Target, the MepB protein from Bacillota: MDDKNFIRYIGDYRVHDSSIETILQNEDIIQVYLISNENEKIIVTFIDVKSMKSNRPEGMILYSISEMKEQPPFRKFIFVNWDEDNDASLEIIAKDCIFNN

Starting nanobody, with both chains numbered sequentially as shown: QVQLQESGGGLVQTGGSLRLSCKASGRTSWLLVMAWSRQAPGKQREFVASINLRNGKPYYSGSVKGRFTVSRDNAKETVYLQMNDLKPEDSAVYYCAASNTWTSDASEVEYDYWGRGTQVTVSS

Structure prediction before any mutation:
Amino acid sequence: MDDKNFIRYIGDYRVHDSSIETILQNEDIIQVYLISNENEKIIVTFIDVKSMKSNRPEGMILYSISEMKEQPPFRKFIFVNWDEDNDASLEIIAKDCIFNN
Amino acid sequence: QVQLQESGGGLVQTGGSLRLSCKASGRTSWLLVMAWSRQAPGKQREFVASINLRNGKPYYSGSVKGRFTVSRDNAKETVYLQMNDLKPEDSAVYYCAASNTWTSDASEVEYDYWGRGTQVTVSS
């Protein structure tokens, strides 16, 4: 991960070792549903989404959700794959990110 | 790896209709957008229509809006292009394309996968 562009981790400790269950999209709102290693459902909601780029994201086990530098007003979010040998990925560029249960 | 296979092209008279199909196979569960582009001899390839695979929302170029309809059958991973009121200027090789990137401006999508194309010829 590129340290100089890193801003912050999104969410709390439950994101680590969680998996992406499903991704729902309504217009420019995207909801990413995670399931924690304790079987808790976690929802991360992205508002005013400019783009989504993915490769097989459902089932990916997360190391983190990392916010990276992006040109304002947009924010860039990378769902960091726990498994370095796995090519699964998810990247979202949006104006806002809301972490809910 | 995704393979795209178009079908349904052919010869049709002005004012006629054709329906193109594009079947996606392989690692298709992450595809976010499928689209149709076309290229006439001596011209640049141009966007025709696209469809968001998660919500089914279509987008059309101005030259075909109102005459063409894009749709999908997610159970079979097939996208269709219904072409009505065809004109000689619609004659081209029509290509199916797909992307694992969605953008809010559909004209900015970059396509990772392309089919071989199917010829549509509209006679006067």

Every structure and effect on binding described here came from computation, with none measured in an experiment.

The first mutant carried L32→Y in the binder's CDR1, where the leucine rested against target M52. Predicted affinity decreased sharply, and the starting design remained the parent. The mutant could not be placed on the target with confidence. A compact aliphatic side chain suits a methionine neighbour, and the longer, hydroxyl-tipped ring probably did not fit.

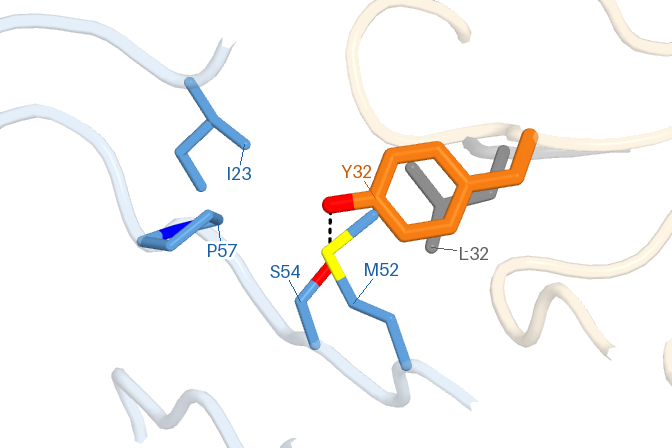
L32→Y with target I23, M52, S54 and P57, showing the old side chain in gray, the new one in orange and target residues in blue. The close-ups each come from a single predicted structure, whose polar contacts are dashed; a bond that most other predictions lack is treated as absent in the text.

R27→H, also in CDR1, replaced an arginine that formed a salt bridge with target D87. Predicted binding was essentially unchanged, and the edit was not kept. The histidine made no lasting contact with the target, which suggested that the salt bridge had contributed little.

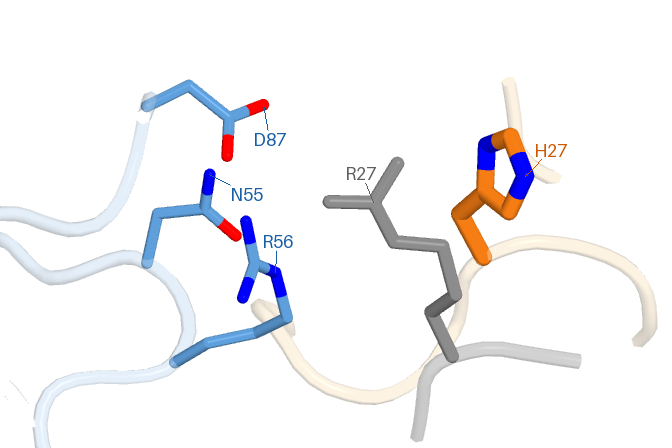
R27→H beside target N55, R56 and D87.

In CDR3, T101→S removed the methyl group from a threonine lying against target K53. This mutant was inferior to the parent by the score and was set aside. Serine only grazed target M52 and K53. Although the hydroxyl survived, threonine's branched shape was probably needed to meet the hydrocarbon part of the lysine.

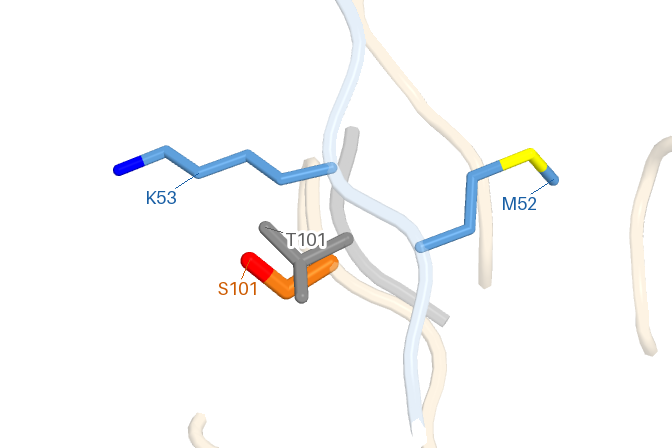
T101→S next to target M52 and K53.

The CDR2 edit N52→R changed an asparagine that was hydrogen-bonded to target Q25. The predicted effect was strongly negative, so the parent stood. No reliable model of the complex emerged. The site may have had room for a short partner to the glutamine but not for a long, charged one.

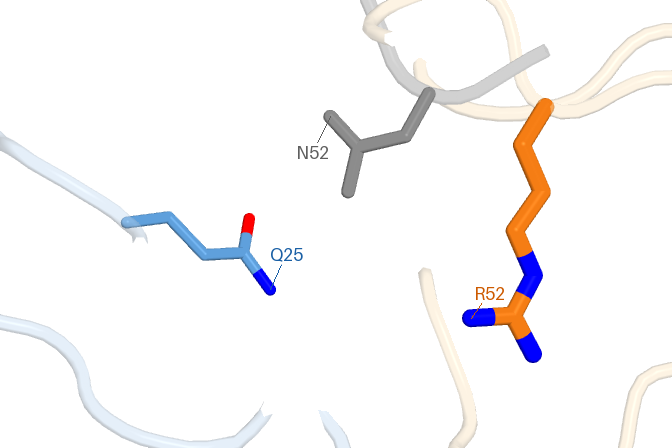
N52→R shown with target Q25.

W102→Y altered a CDR3 tryptophan that lay against target Q25, V49 and S51 and shared a main-chain hydrogen bond with target M52. It was predicted to weaken binding greatly and was dropped. The binding geometry became too uncertain to read contacts from. Tyrosine's smaller, more polar ring likely could not cover the surface that the indole had.

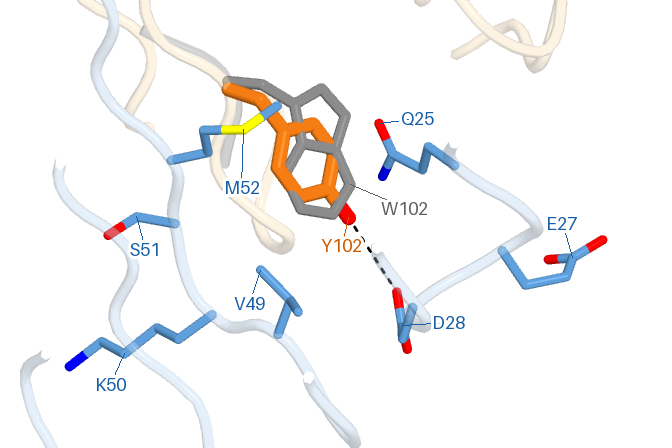
W102→Y among target Q25, E27, D28 and V49 through M52.

N52→P exchanged the CDR2 asparagine that bonded to target Q25 for a proline. Predicted affinity decreased, and the asparagine stayed. Proline, which has no side-chain donor or acceptor, hardly reached Q25. Binder R54 gained a main-chain hydrogen bond with that residue and binder W102 met target D28, but these apparently did not make up for the missing amide or the stiffer backbone.

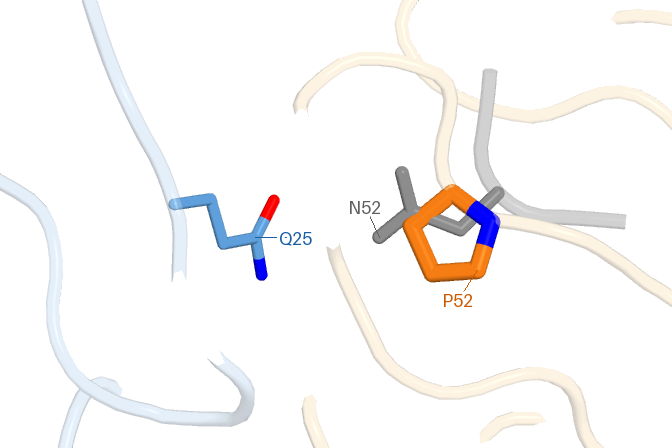
N52→P beside target Q25.

S104→T added a methyl group to a CDR3 serine that leaned on target K50 and was hydrogen-bonded to it, backbone to backbone. The predicted effect was negative, and the edit was discarded. Threonine preserved the main-chain bond and also bonded to the backbone of target V49 and K50, but no longer sat snugly against K50. Its branch may have spoiled a close fit that hydrogen bonds could not replace.

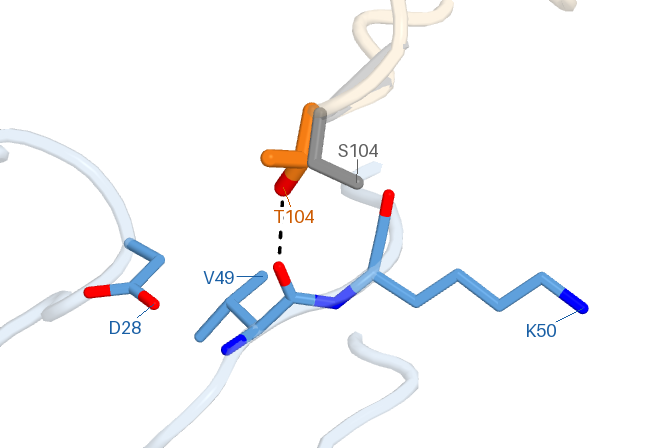
S104→T with target D28, V49 and K50.

R54→F, in CDR2, replaced an arginine that lay along target I23, hydrogen-bonded to its backbone and formed a salt bridge with target E58. By the score, the mutant was far inferior to the parent, which was retained. Its position on the target could not be modelled reliably. Phenylalanine offers neither charge nor a side-chain hydrogen bond, so the loss plausibly reflected the arginine's polar interactions.

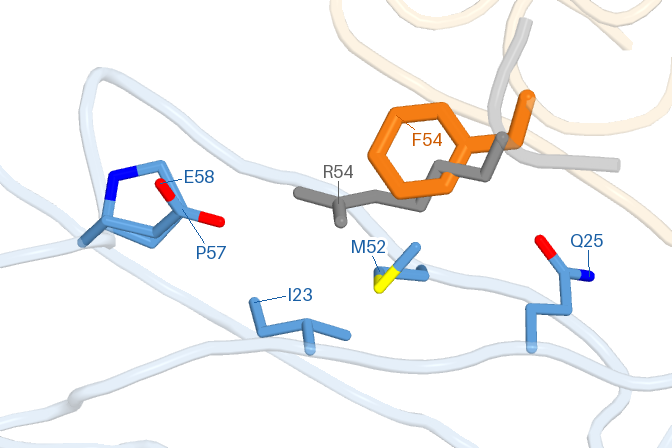
R54→F near target I23, Q25, M52, P57 and E58.

T101→N put an amide in place of the CDR3 threonine that contacted target K53. A large decrease in predicted affinity followed, and threonine was kept. There was no trustworthy bound structure to inspect. Taken with the serine result, this suggested that polarity was not enough here and that threonine's methyl group and compact branching mattered.

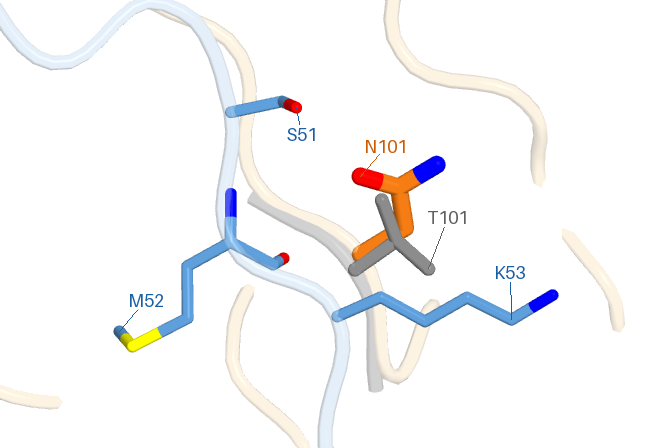
N at binder position 101 (T101→N) with target S51, M52 and K53.

Next door, N100→D gave a negative charge to a CDR3 residue that only brushed target M52, K53 and S54. The edit was predicted to strengthen binding, and this mutant became the parent. Aspartate touched the same residues just as lightly, while binder S29 gained a hydrogen bond to target N55. Attraction to target K53 or a small shift of the loops could have been responsible.

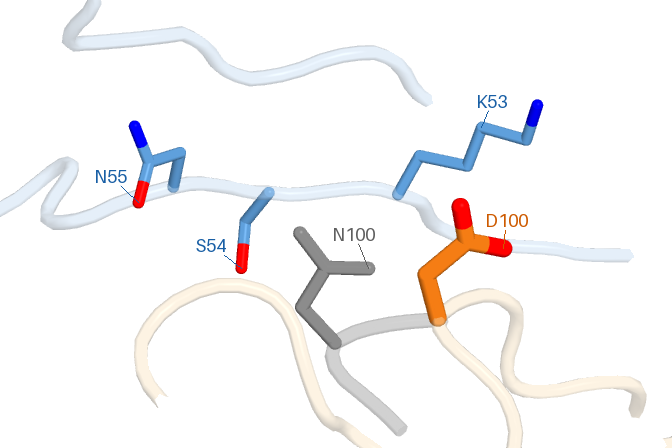
N100→D with target K53, S54 and N55.

On the D100 parent, R54→L replaced the CDR2 arginine that still contacted target I23 and paired with target E58. Predicted affinity decreased, and the edit was not carried forward. Leucine settled against target Q25 instead. Binder W30 gained contacts with target S54 and R56, but binder R27 came close to the like charge of R56. Binder S29, L32 and S104 lost contacts with target N55, K53 and V49, respectively. As with phenylalanine, a nonpolar side chain seemed unable to stand in for the charged anchor.

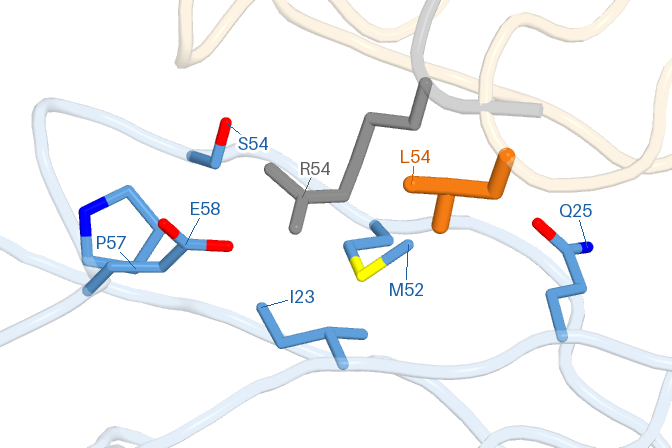
R54→L among target I23, Q25, M52, S54, P57 and E58.

N55→L changed the binder's own N55, a CDR2 residue in faint contact with target Q25. The predicted effect was heavily negative, leaving the parent in place. Leucine pressed more closely on Q25, so the contacts did not explain the loss. Asparagine often supports tight turns, and the loop may have depended on that property.

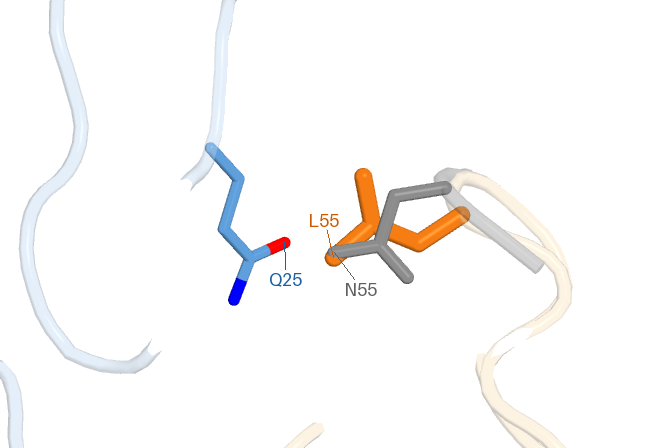
Binder N55→L beside target Q25.

In CDR1, W30→R swapped out a tryptophan resting against target N55. The mutant was superior by the score and became the parent, now carrying R30 and D100. Arginine lay against the same asparagine, and no new contact accounted for the gain. A flexible, charged side chain may have suited this polar patch, near target D87, better than an indole did.

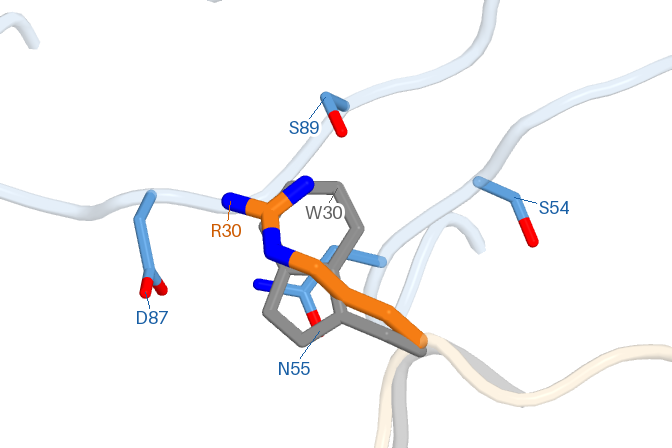
W30→R with target S54, N55, D87 and S89.

D100→E lengthened the acidic CDR3 side chain, which was only skimming target M52 and K53. Predicted affinity increased, and E100 joined R30 in the parent. Glutamate was no more engaged than aspartate, but other CDR3 contacts shifted: binder W102 traded target Q25 and V49 for I30, and binder S104 came against target D28. The benefit was probably indirect, with the longer side chain reseating the loop while preserving its charge.

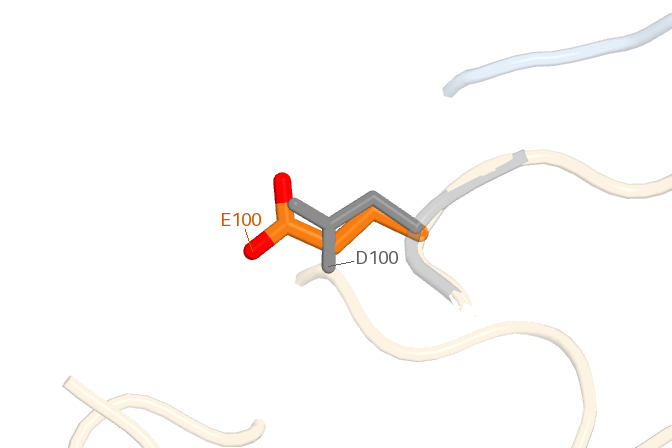
D100→E, with no target residue close enough to be drawn.

S29→Y replaced a CDR1 serine that hydrogen-bonded to target N55 and R56 and also nestled against R56. It was predicted to weaken binding severely and was not adopted. Tyrosine touched both residues but bonded to neither. Binder W102 moved from target I30 back to Q25 and V49, binder T101 and S104 lost their packing with target K53 and D28, and binder N55 gained a bond to the backbone of target Q25. The ring likely cost the close polar contacts and shifted the whole nanobody.

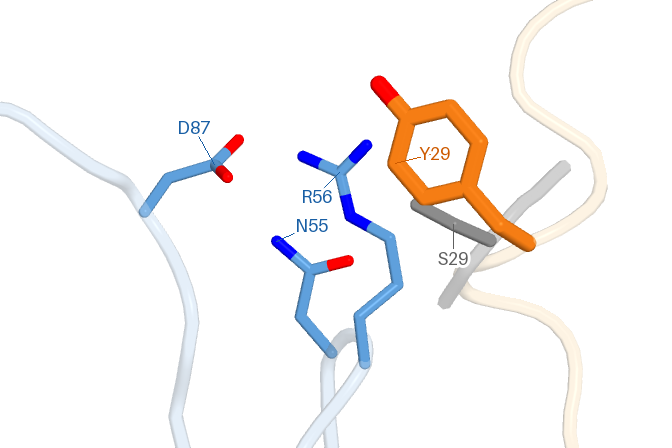
S29→Y next to target N55, R56 and D87.

W102→Y was then made in the parent carrying R30 and E100, where the tryptophan contacted target I30 and S51 and retained its main-chain bond with target M52. The mutant was far inferior by the score and was set aside. This time the tyrosine could be placed: it kept the main-chain bond, lay against target Q25 and M52, and hydrogen-bonded to Q25. Packing with target I30 and S51 was gone, as was that of binder S104 with target D28. In both backgrounds, the broad indole appeared to matter more than aromatic character alone.

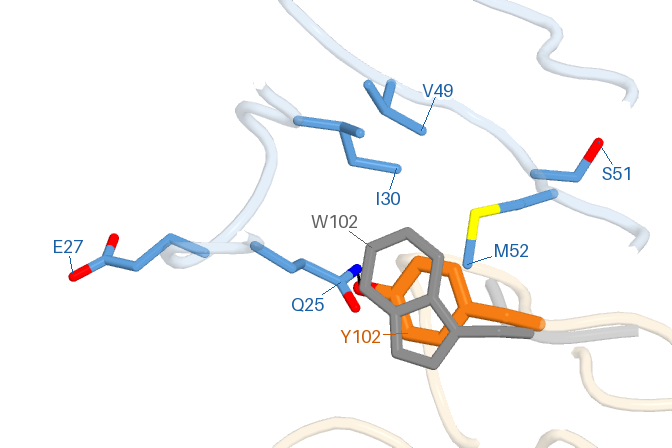
W102→Y among target Q25, E27, I30, V49, S51 and M52.

K57→S shortened a CDR2 lysine that formed a salt bridge with target E27. The predicted effect was about neutral, and the parent was kept. Serine had no consistent target contact, and binder W102 lost its contact with target I30. The charge pair may have been exposed to water and worth little, and the I30 contact did not seem essential on its own.

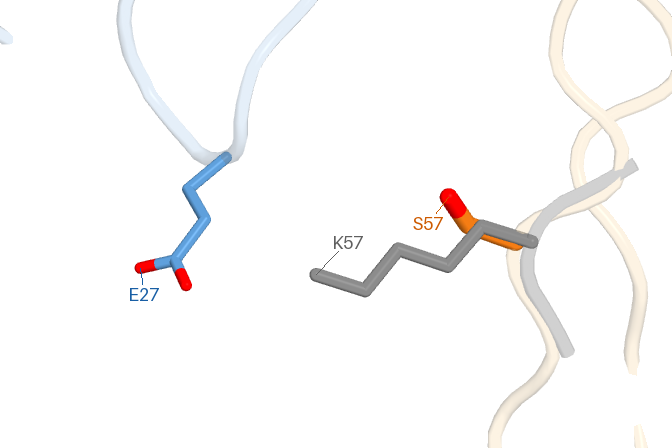
K57→S beside target E27.

The best design carried W30→R and N100→E, the latter reached by way of aspartate. It was far superior to the starting nanobody by the score, and its interface was modelled with confidence.

Final sequence: QVQLQESGGGLVQTGGSLRLSCKASGRTSRLLVMAWSRQAPGKQREFVASINLRNGKPYYSGSVKGRFTVSRDNAKETVYLQMNDLKPEDSAVYYCAASETWTSDASEVEYDYWGRGTQVTVSS

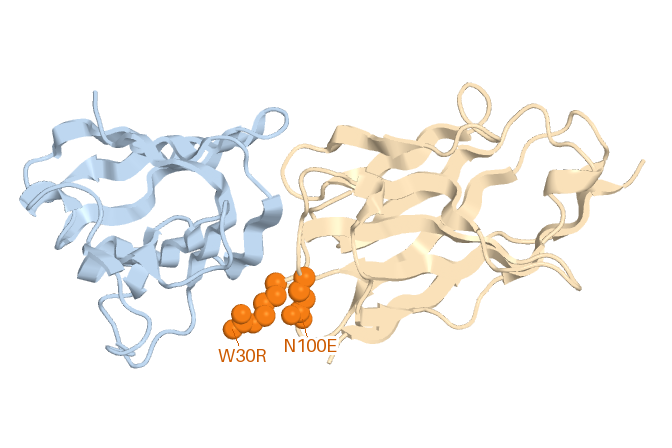
The final complex, with the target in pale blue, the binder in pale orange and the side chains changed by W30→R and N100→E as orange spheres.

Against MepB, the predictions favored a CDR3 that paired its backbone with target K50 and M52, with a broad tryptophan at binder position 102, a branched threonine at 101 against target K53, and a small serine at 104. In CDR2 they favored asparagine at 52 to bond with target Q25, arginine at 54 to reach target I23 and E58, and asparagine over leucine at 55. In CDR1 they favored serine at 29 for hydrogen bonds to target N55 and R56, and leucine at 32 against target M52.

The predicted gains came from charged residues that made no salt bridge of their own: arginine at binder position 30, and an acid, preferably glutamate, at 100. By contrast, the salt bridges of binder R27 and K57 could each be removed with little predicted effect. The changes to avoid, as modelled, were extra bulk at binder positions 29, 32, 52 and 104, proline at 52, nonpolar replacements at 54 and 55, and the seemingly conservative swaps of serine or asparagine at 101 and tyrosine at 102.